The target, an ester cyclase from Actinomycetota: MAEHQNKAVARRAWEIFASGDLDALDDVVAPGAAFHDTQDPFGSQRGPEHMRNLIQMYRNAFSNMRFDVKLQISEGDYVCTLLEAQGDNTGELMGRPATGRHSRIQITQTDRIVDGKIEESWVTWDTLGMLQQLGLVPTGPQAAHT

The starting design, a 72-residue minibinder: SFTPEEKKRIKKLYKEIEKLVEKLAPKYMDKFNERAFEFLKAYSYYRFFLKNGGASPKDLEEILERLEKLAQ

Computed backbone of the complex, before any changes:
């Protein structure tokens, strides 16, 4: 019952990410929500404002973003979502100019959801795969920026 | 919206961050090590706020603190 609704909340957050309708984050993210992403420079930030900024940063860097949920598993308040993320690097990413290249990676996110809103999240995503696909990982003596 | 005092603090913080970015970017911008990664995270949010606005004093203070740690 609650687990079915919790899966829908987690999916809705990814749909908001894809659409850019970021005001809708208030419907699915609790005011004090904590986000744990080792790639997130502002892990101390909380709530919808933090998630809005993070999503907007990636939406500035990527266009045509799509998130294809492959499976969801739930137990109690927790939902784990396995998905494939895609997008075109058409904007600045990590201070570097757009590459124009496409990226396709796997993401796993676990959300703790209480009263229909995300209270806490942990995300793991294929950062190395993304950087390799975009040509941003230095390789051998020809690496441009070592 | 921010108070006049907050706006003044924000302006000061951006200037301090800019100075550290200018110092640190040559060391880290195109490297692939742990300290370079920490620099790029702080730098990415700084660039985001420069483009989009909306940074509070607390947001900028955290960016500054992380950059100061890297300058040591």
């Amino acid at each position: 019952m609650a687990e079915h609704q919790n899966k829908a909340v987690a999916r809705r957050a990814w749909e908001i990410f894809a659409s850019g309708d970021l005001d809708a984050l208030d419907d699915v993210v609790a005011p004090g929500a904590a986000f744990h992403d080792t790639q997130d420079p502002f892990g101390s930030q909380r709530g919808p404002e933090h998630m809005r900024n993070l999503i907007q940063m990636y939406r500035n860097a990527f266009s045509n973003m799509r998130f294809d949920v492959k499976l969801q598993i739930s137990e109690g308040d927790y939902v784990c979502t396995l998905l494939e993320a895609q997008g075109d690097n058409t904007g600045e990413l990590m201070g570097r100019p757009a590459t124009g290249r496409h990226s396709r990676i796997q993401i796993t996110q676990t959300d703790r959801i209480v009263d229909g809103k995300i209270e806490e999240s942990w995300v793991t995503w294929d950062t190395l795969g993304m950087l390799q696909q975009l040509g941003l990982v230095p390789t051998g003596p020809q690496a441009a920026h070592t | 919206s921010f108070t006049p005092e907050e706006k003044k603090r924000i302006k000061k913080l951006y200037k301090e961050i800019e100075k550290l970015v200018e110092k640190l970017a040559p060391k880290y911008m195109d490297k692939f090590n742990e300290r370079a990664f920490e620099f790029l995270k702080a730098y990415s949010y700084y660039r985001f706020f420069l483009k989009n606005g909306g940074a509070s004093p607390k947001d900028l203070e955290e960016i500054l603190e992380r950059l100061e740690k890297l300058a040591q």

The site on the target combines a helical patch (N53, Q56, M57 and N60) with loops carrying T38 to Q45, E92, M94 to R96, and V137. The binder faces it mainly with its second helix, helped by the preceding loop and the third helix. All structures and outcomes here are computed, and none is measured. Each trial modifies the incumbent, the best design so far.

## Trial 1

Should the binder carry R35K+L40A, its predicted affinity holds steady. Position 35, on the second helix, makes no lasting contact with either side chain. L40 only grazes the target's M94, so shortening it to alanine probably sacrifices little. The starting design remains the incumbent.

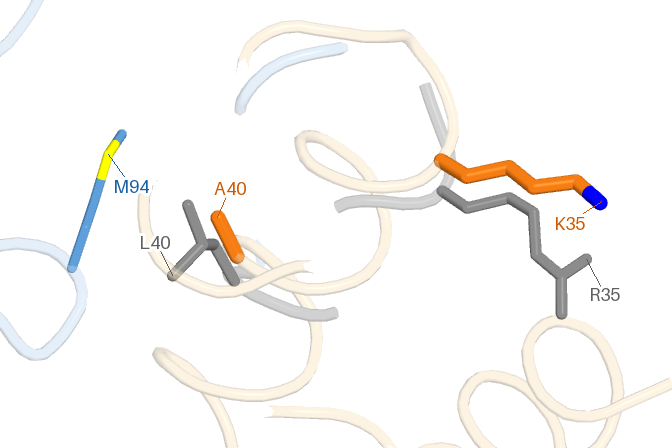
R35K+L40A near the target's M94, with old side chains in gray, new ones in orange and target residues in blue. Only one of the repeated predictions is pictured each time, with dashes for its possible hydrogen bonds; a bond that most other predictions lack is treated as absent in the text.

## Trial 2

The forecast for F49S+N52L is a worse binder, with no reliable pose. F49 has no steady contact, but N52 hydrogen-bonds to the target's N60, which a leucine side chain cannot do. That lost bond is a plausible cause, though the serine may contribute. Both changes are dropped.

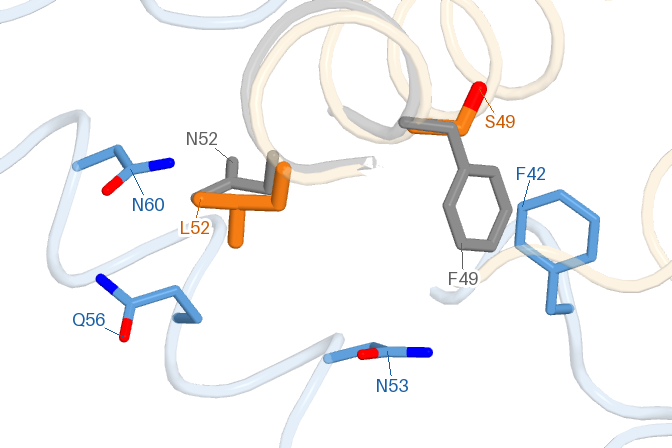
F49S+N52L laid onto the incumbent's pose, near target F42, N53, Q56 and N60.

## Trial 3

Following K31M+S44A, the target is predicted to be bound about as well as before. The binder's loop gives up the contact between K31 and target T146. On the second helix, S44 brushes target M57 and M94, whereas alanine rests against target P41. These shifts may be minor or may cancel, and the incumbent stays.

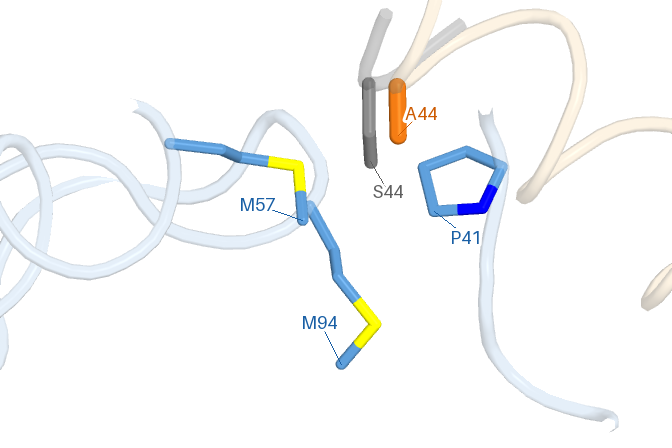
S44A among the target's P41, M57 and M94.

## Trial 4

Consider F37K+K41E. Modelled affinity is sharply lowered, and the binder cannot be placed with confidence. In the incumbent, F37 lies against target Q39, while K41 lies along target Q39 and P41 and hydrogen-bonds to the backbone of T38. Glutamate cannot donate that bond and brings negative charge near target D40, making K41E a likely suspect. Neither change is kept.

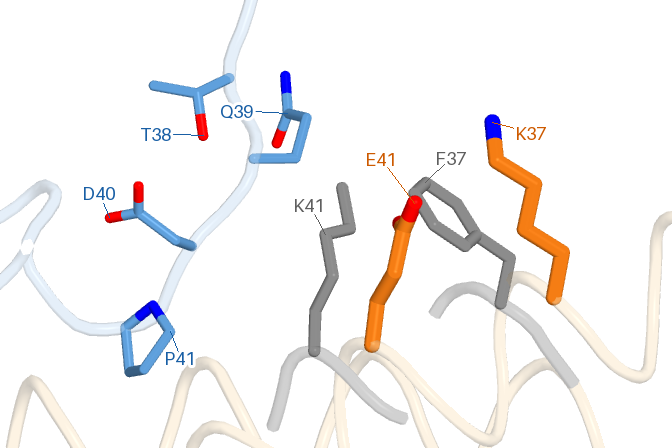
F37K+K41E beside the target's T38, Q39, D40 and P41.

## Trial 5

With R47Y+E62Q, the binder's predicted hold loosens greatly, leaving no trustworthy pose. Tyrosine cannot reproduce the salt bridge from R47 to target E92. On the third helix, E62 hydrogen-bonds to target S44, which glutamine could still do in principle. The salt bridge therefore looks like the larger loss, though it is not tested alone. The pair is discarded.

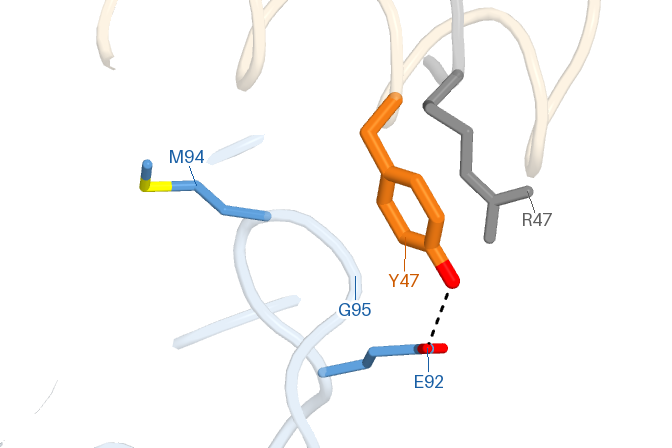
R47Y near the target's E92, M94 and G95.

## Trial 6

Should the binder carry L40V+Y45R, its affinity is expected to rise. V40 settles against target M94, which leucine only skimmed. R45 keeps the tyrosine's contacts with target P41 and F42 and adds a hydrogen bond to target S44, as suits a long chain with a polar tip.

Elsewhere, binder M29 gains contact with target G95, and binder R66 loses its bond to the backbone of target P41. Either change could supply the gain, and both enter the new incumbent.

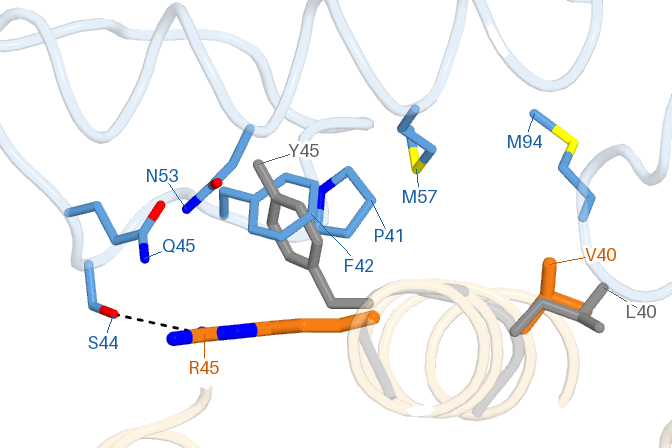
L40V+Y45R with the target's P41, F42, S44 and M94.

## Trial 7

A25I+F48Y is predicted to be roughly neutral. Position 25, on the first helix, stays clear of the target. Y48 keeps the phenylalanine's contacts with target F42, N53, Q56 and M57 and adds a hydrogen bond to N53. Meanwhile, binder M29 loses its contact with target G95 and its backbone bond to R96, perhaps offsetting that addition. The incumbent stands.

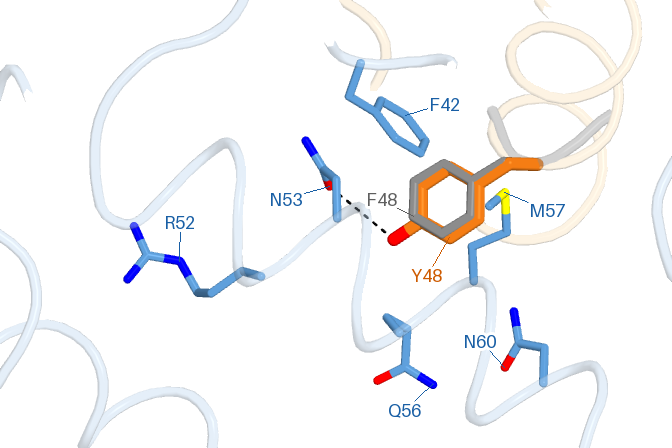
F48Y among the target's F42, N53, Q56 and M57.

## Trial 8

Following M29Q+F32Y+R47W+N52S, predicted binding is far worse, and no dependable pose emerges. The binder's loop becomes more polar where M29 meets target G95 and R96 and where F32 meets target V137. Tryptophan removes the charge that pairs with target E92, and serine may be too short to reach target N60. No single cause can be picked out, and all are dropped.

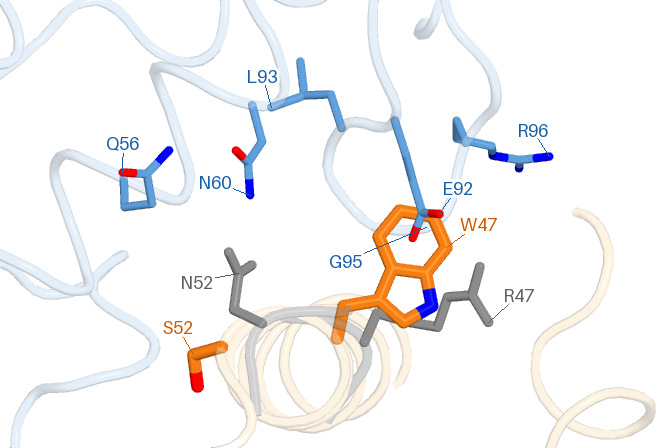
R47W+N52S laid onto the incumbent's pose, near target N60, E92 and G95.

## Trial 9

Consider S44E+F48H+F49R+K51R. Computed affinity falls steeply, and the placement becomes uncertain. In the incumbent, binder S44 touches target P41, F48 and F49 both lean on target F42, and K51 just reaches target N60. Bringing charged and polar groups against the target's nonpolar proline and phenylalanine is probably costly. The incumbent is retained.

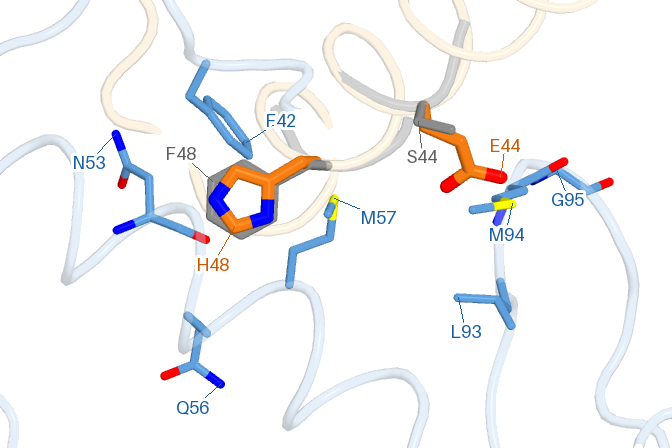
S44E+F48H laid onto the incumbent's pose, near target F42, N53, M57 and M94.

## Trial 10

With F49Y+S56T, the modelled hold tightens. F49 lies against target F42, whereas tyrosine's added hydroxyl allows a hydrogen bond to target Q45. Binder position 56, in a loop, has no steady contact before or after. Binder K51 also settles against target N60, while R45 loses its bond to target S44. The tyrosine is the likelier contributor, but the two are tested only together, and both are carried forward.

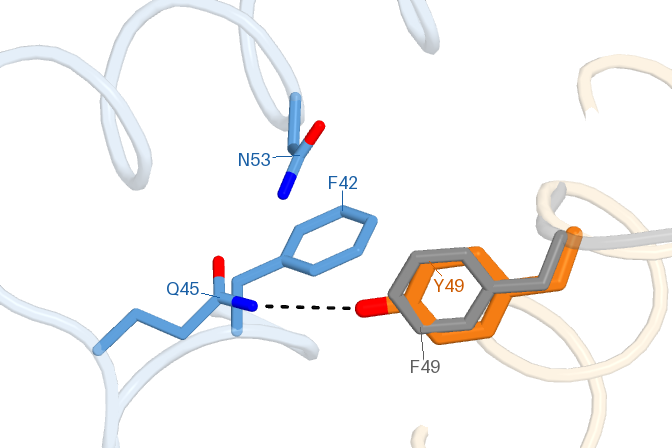
F49Y beside the target's F42, Q45 and N53.

## Trial 11

Should the binder carry F48Y+E62Y, its predicted affinity falls. Y48 again bonds to target N53, but Y62 merely rests against target S44, where glutamate made a hydrogen bond. Binder R45 regains its bond to that serine and touches target Q45, and binder S44 meets target P41. Extra contacts thus need not mean improvement, and losing the glutamate may outweigh them. Neither change survives.

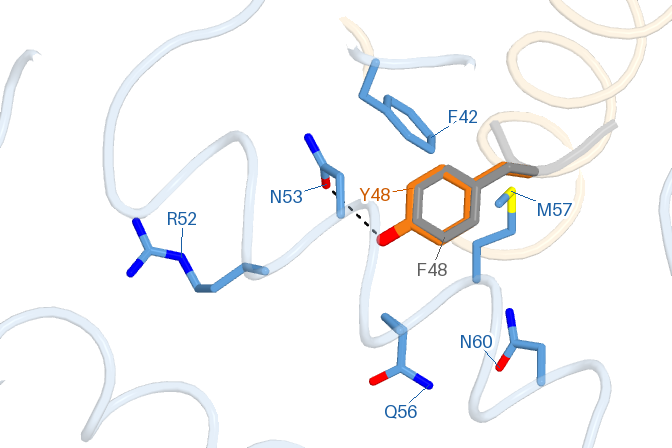
F48Y with the target's F42, N53, Q56 and M57.

## Trial 12

The prediction for D30W+F37R+R47L+F48L is a much worse binder, without a credible pose. The salt bridges from D30 to target R96 and from R47 to target E92 both lose their charged binder partner. Aromatic rings also disappear at position 37, beside target T38 and Q39, and at 48, over the helical patch. Any of these could matter, and the incumbent stays.

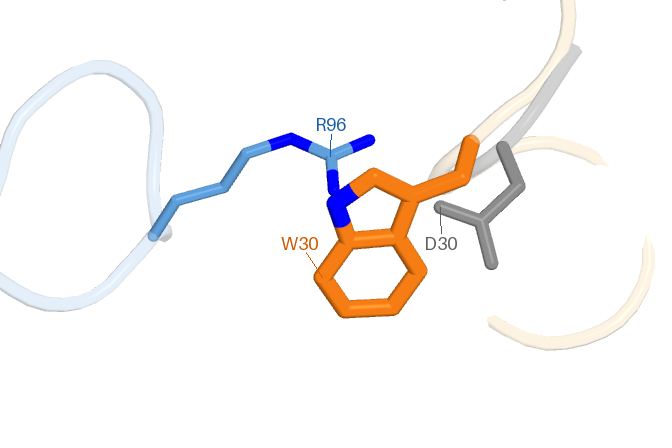
D30W laid onto the incumbent's pose, beside target R96.

## Trial 13

Following D30V+K51M, the target is expected to be bound far less well, and the model finds no convincing arrangement. Valine cannot form the salt bridge with target R96. Methionine keeps much of the length of K51, which lies against target N60, but lacks its charge. Suspicion again falls on losing D30, without proof. Both are set aside.

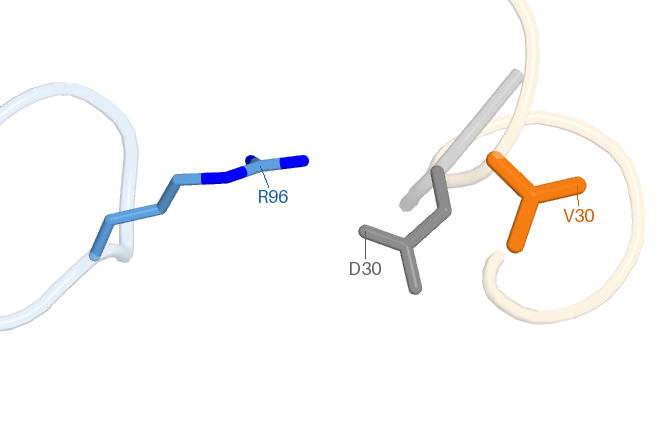
D30V next to the target's R96.

## Trial 14

Consider F37L+Y43H+F48L+D59G. Predicted affinity is greatly lowered, with no secure pose. Smaller side chains replace the rings that meet target T38 and Q39 (F37), G95 (Y43), and F42 and the helical patch (F48). Glycine removes the bond from D59 to target Q45 and may destabilize the third helix. The losses cannot be separated, and nothing is kept.

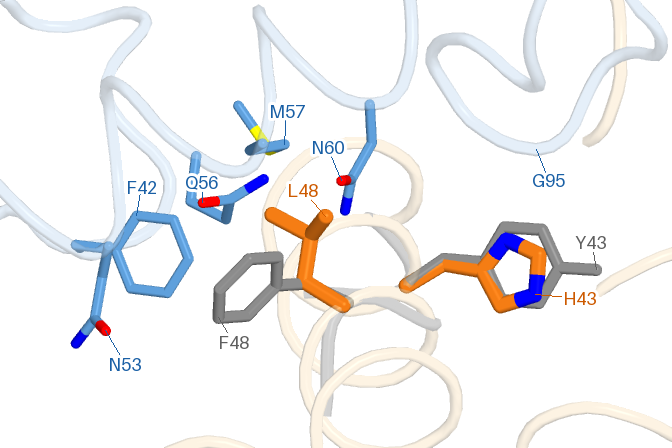
Y43H+F48L laid onto the incumbent's pose, near target F42, N53, M57 and G95.

## Trial 15

With V21A+M29L+F37K+R45M, the predicted hold tightens. Position 21, on the first helix, is away from the target, and L29 preserves the backbone bond to target R96. K37 gives up the phenylalanine's contact with target Q39 but stays against T38 and hydrogen-bonds to it. M45 covers target P41 and F42 as arginine did, offering these nonpolar residues an uncharged partner.

Binder K41 also gains contact with target P41, and R66 recovers its bond to that proline's backbone. The changes share the credit and form the new incumbent. The presence of F37K here strengthens the case against K41E in trial 4, although the surrounding sequence differs.

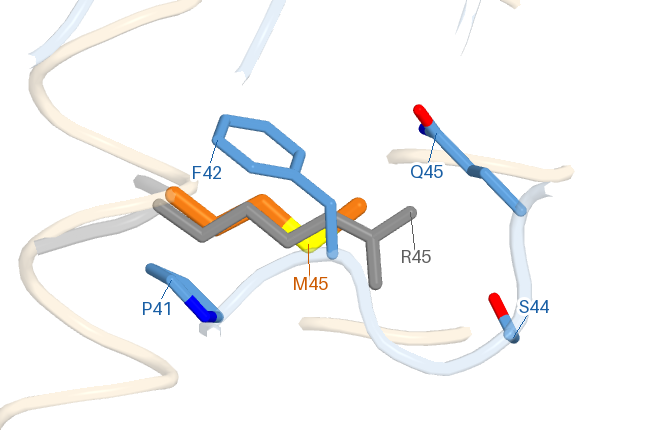
R45M with the target's P41, F42, S44 and Q45.

## Trial 16

Should the binder carry A36G+F48Y, its computed affinity drops. Y48 keeps the ring's contacts and adds its bond to target N53, while position 36 has no steady contact either way. The contacts do not explain the decline, though glycine may weaken the second helix. The incumbent remains.

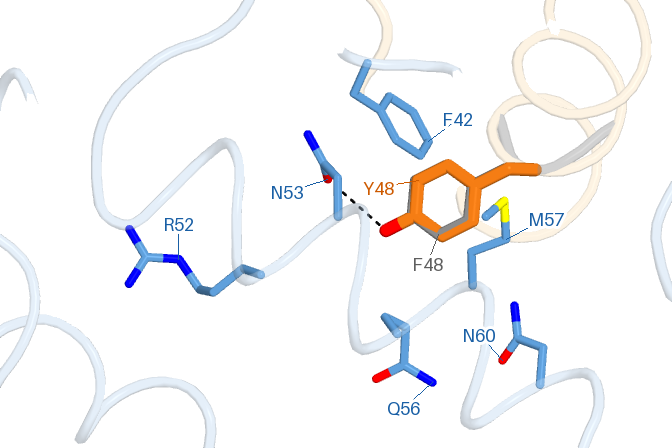
F48Y against the target's F42, N53, Q56 and M57.

## Trial 17

Y14F+F48Y comes out as a probably neutral change in the prediction. Position 14, on the first helix, does not engage the target, and Y48 adds the same bond to target N53. That bond seems to bring little, perhaps because both partners must give up water to form it. The incumbent keeps F48.

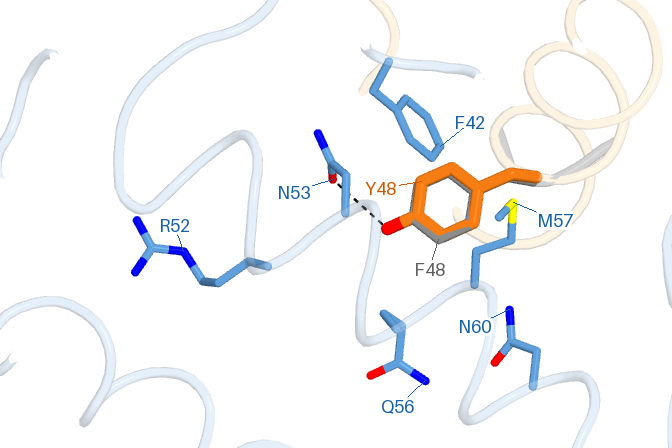
F48Y near the target's N53, Q56, M57 and N60.

## Trial 18

Following R47E+F48L+E62L+R66K, modelled binding is much weaker, and the pose is unresolved. E47 would face target E92 with a like charge, and L48 lacks the broad ring. L62 cannot hydrogen-bond to target S44, and K66 may not reach the backbone of target P41 as arginine does. The damage may be shared, and all are rejected.

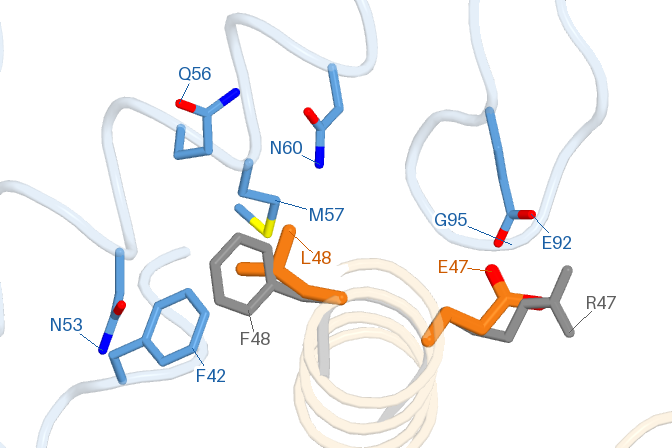
R47E+F48L laid onto the incumbent's pose, near target F42, N53, M57 and E92.

## Trial 19

Consider L29E+K51T. Predicted affinity is lowered by a wide margin. E29 loses the backbone bond to target R96, and nearby binder F32 loses contact with target V137, suggesting that the loop shifts. The shorter T51 only grazes target N60, which lysine lay against. Either loss may contribute, and the incumbent stays.

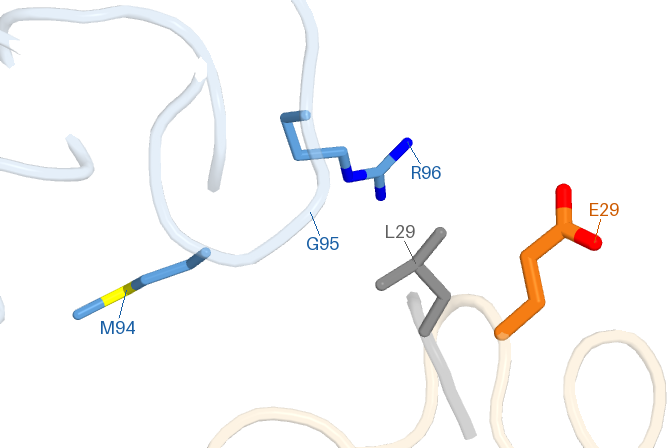
L29E near the target's M94, G95 and R96.

## The resulting design

The best design is that of trial 15. It carries V21A+M29L+F37K+L40V+Y45M+F49Y+S56T relative to the start and is predicted to bind far better, with a confidently modelled interface.

Its sequence: SFTPEEKKRIKKLYKEIEKLAEKLAPKYLDKFNERAKEFVKAYSMYRFYLKNGGATPKDLEEILERLEKLAQ

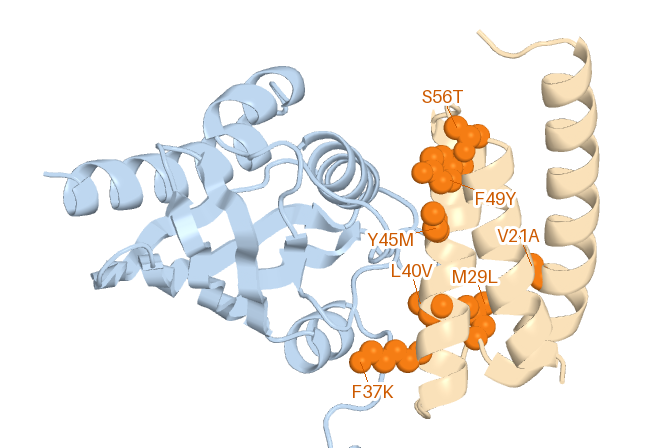
The final complex, with the target pale blue, the binder pale orange and side chains that differ from the start as orange spheres.

## What the target wants

The predictions favor a largely nonpolar center on the binder's second helix. F48 spans target F42, N53, Q56 and M57, M45 covers target P41 and F42, and V40 meets target M94. Y43 rests on target G95, and a small residue at 44 fits beside target P41. Y49 combines a ring against target F42 with a hydroxyl for Q45.

Around this center, they favor complementary charges: binder D30 for target R96, and binder R47 for target E92. Hydrogen bonds run from K37 and K41 to target T38, from N52 to target N60, from E62 to target S44, and from R66 to the backbone of target P41. A long K51 reaches target N60, while nonpolar residues at 29 and 32 appear to suit the loop facing target R96 and V137.

The predictions argue against removing either salt bridge, placing glutamate at 29, 41 or 44, shrinking the ring at 48, or putting glycine in the contacting helices. Tyrosine at 48 brings no evident gain. Because every change is tested alongside others, these preferences remain inferences about individual positions.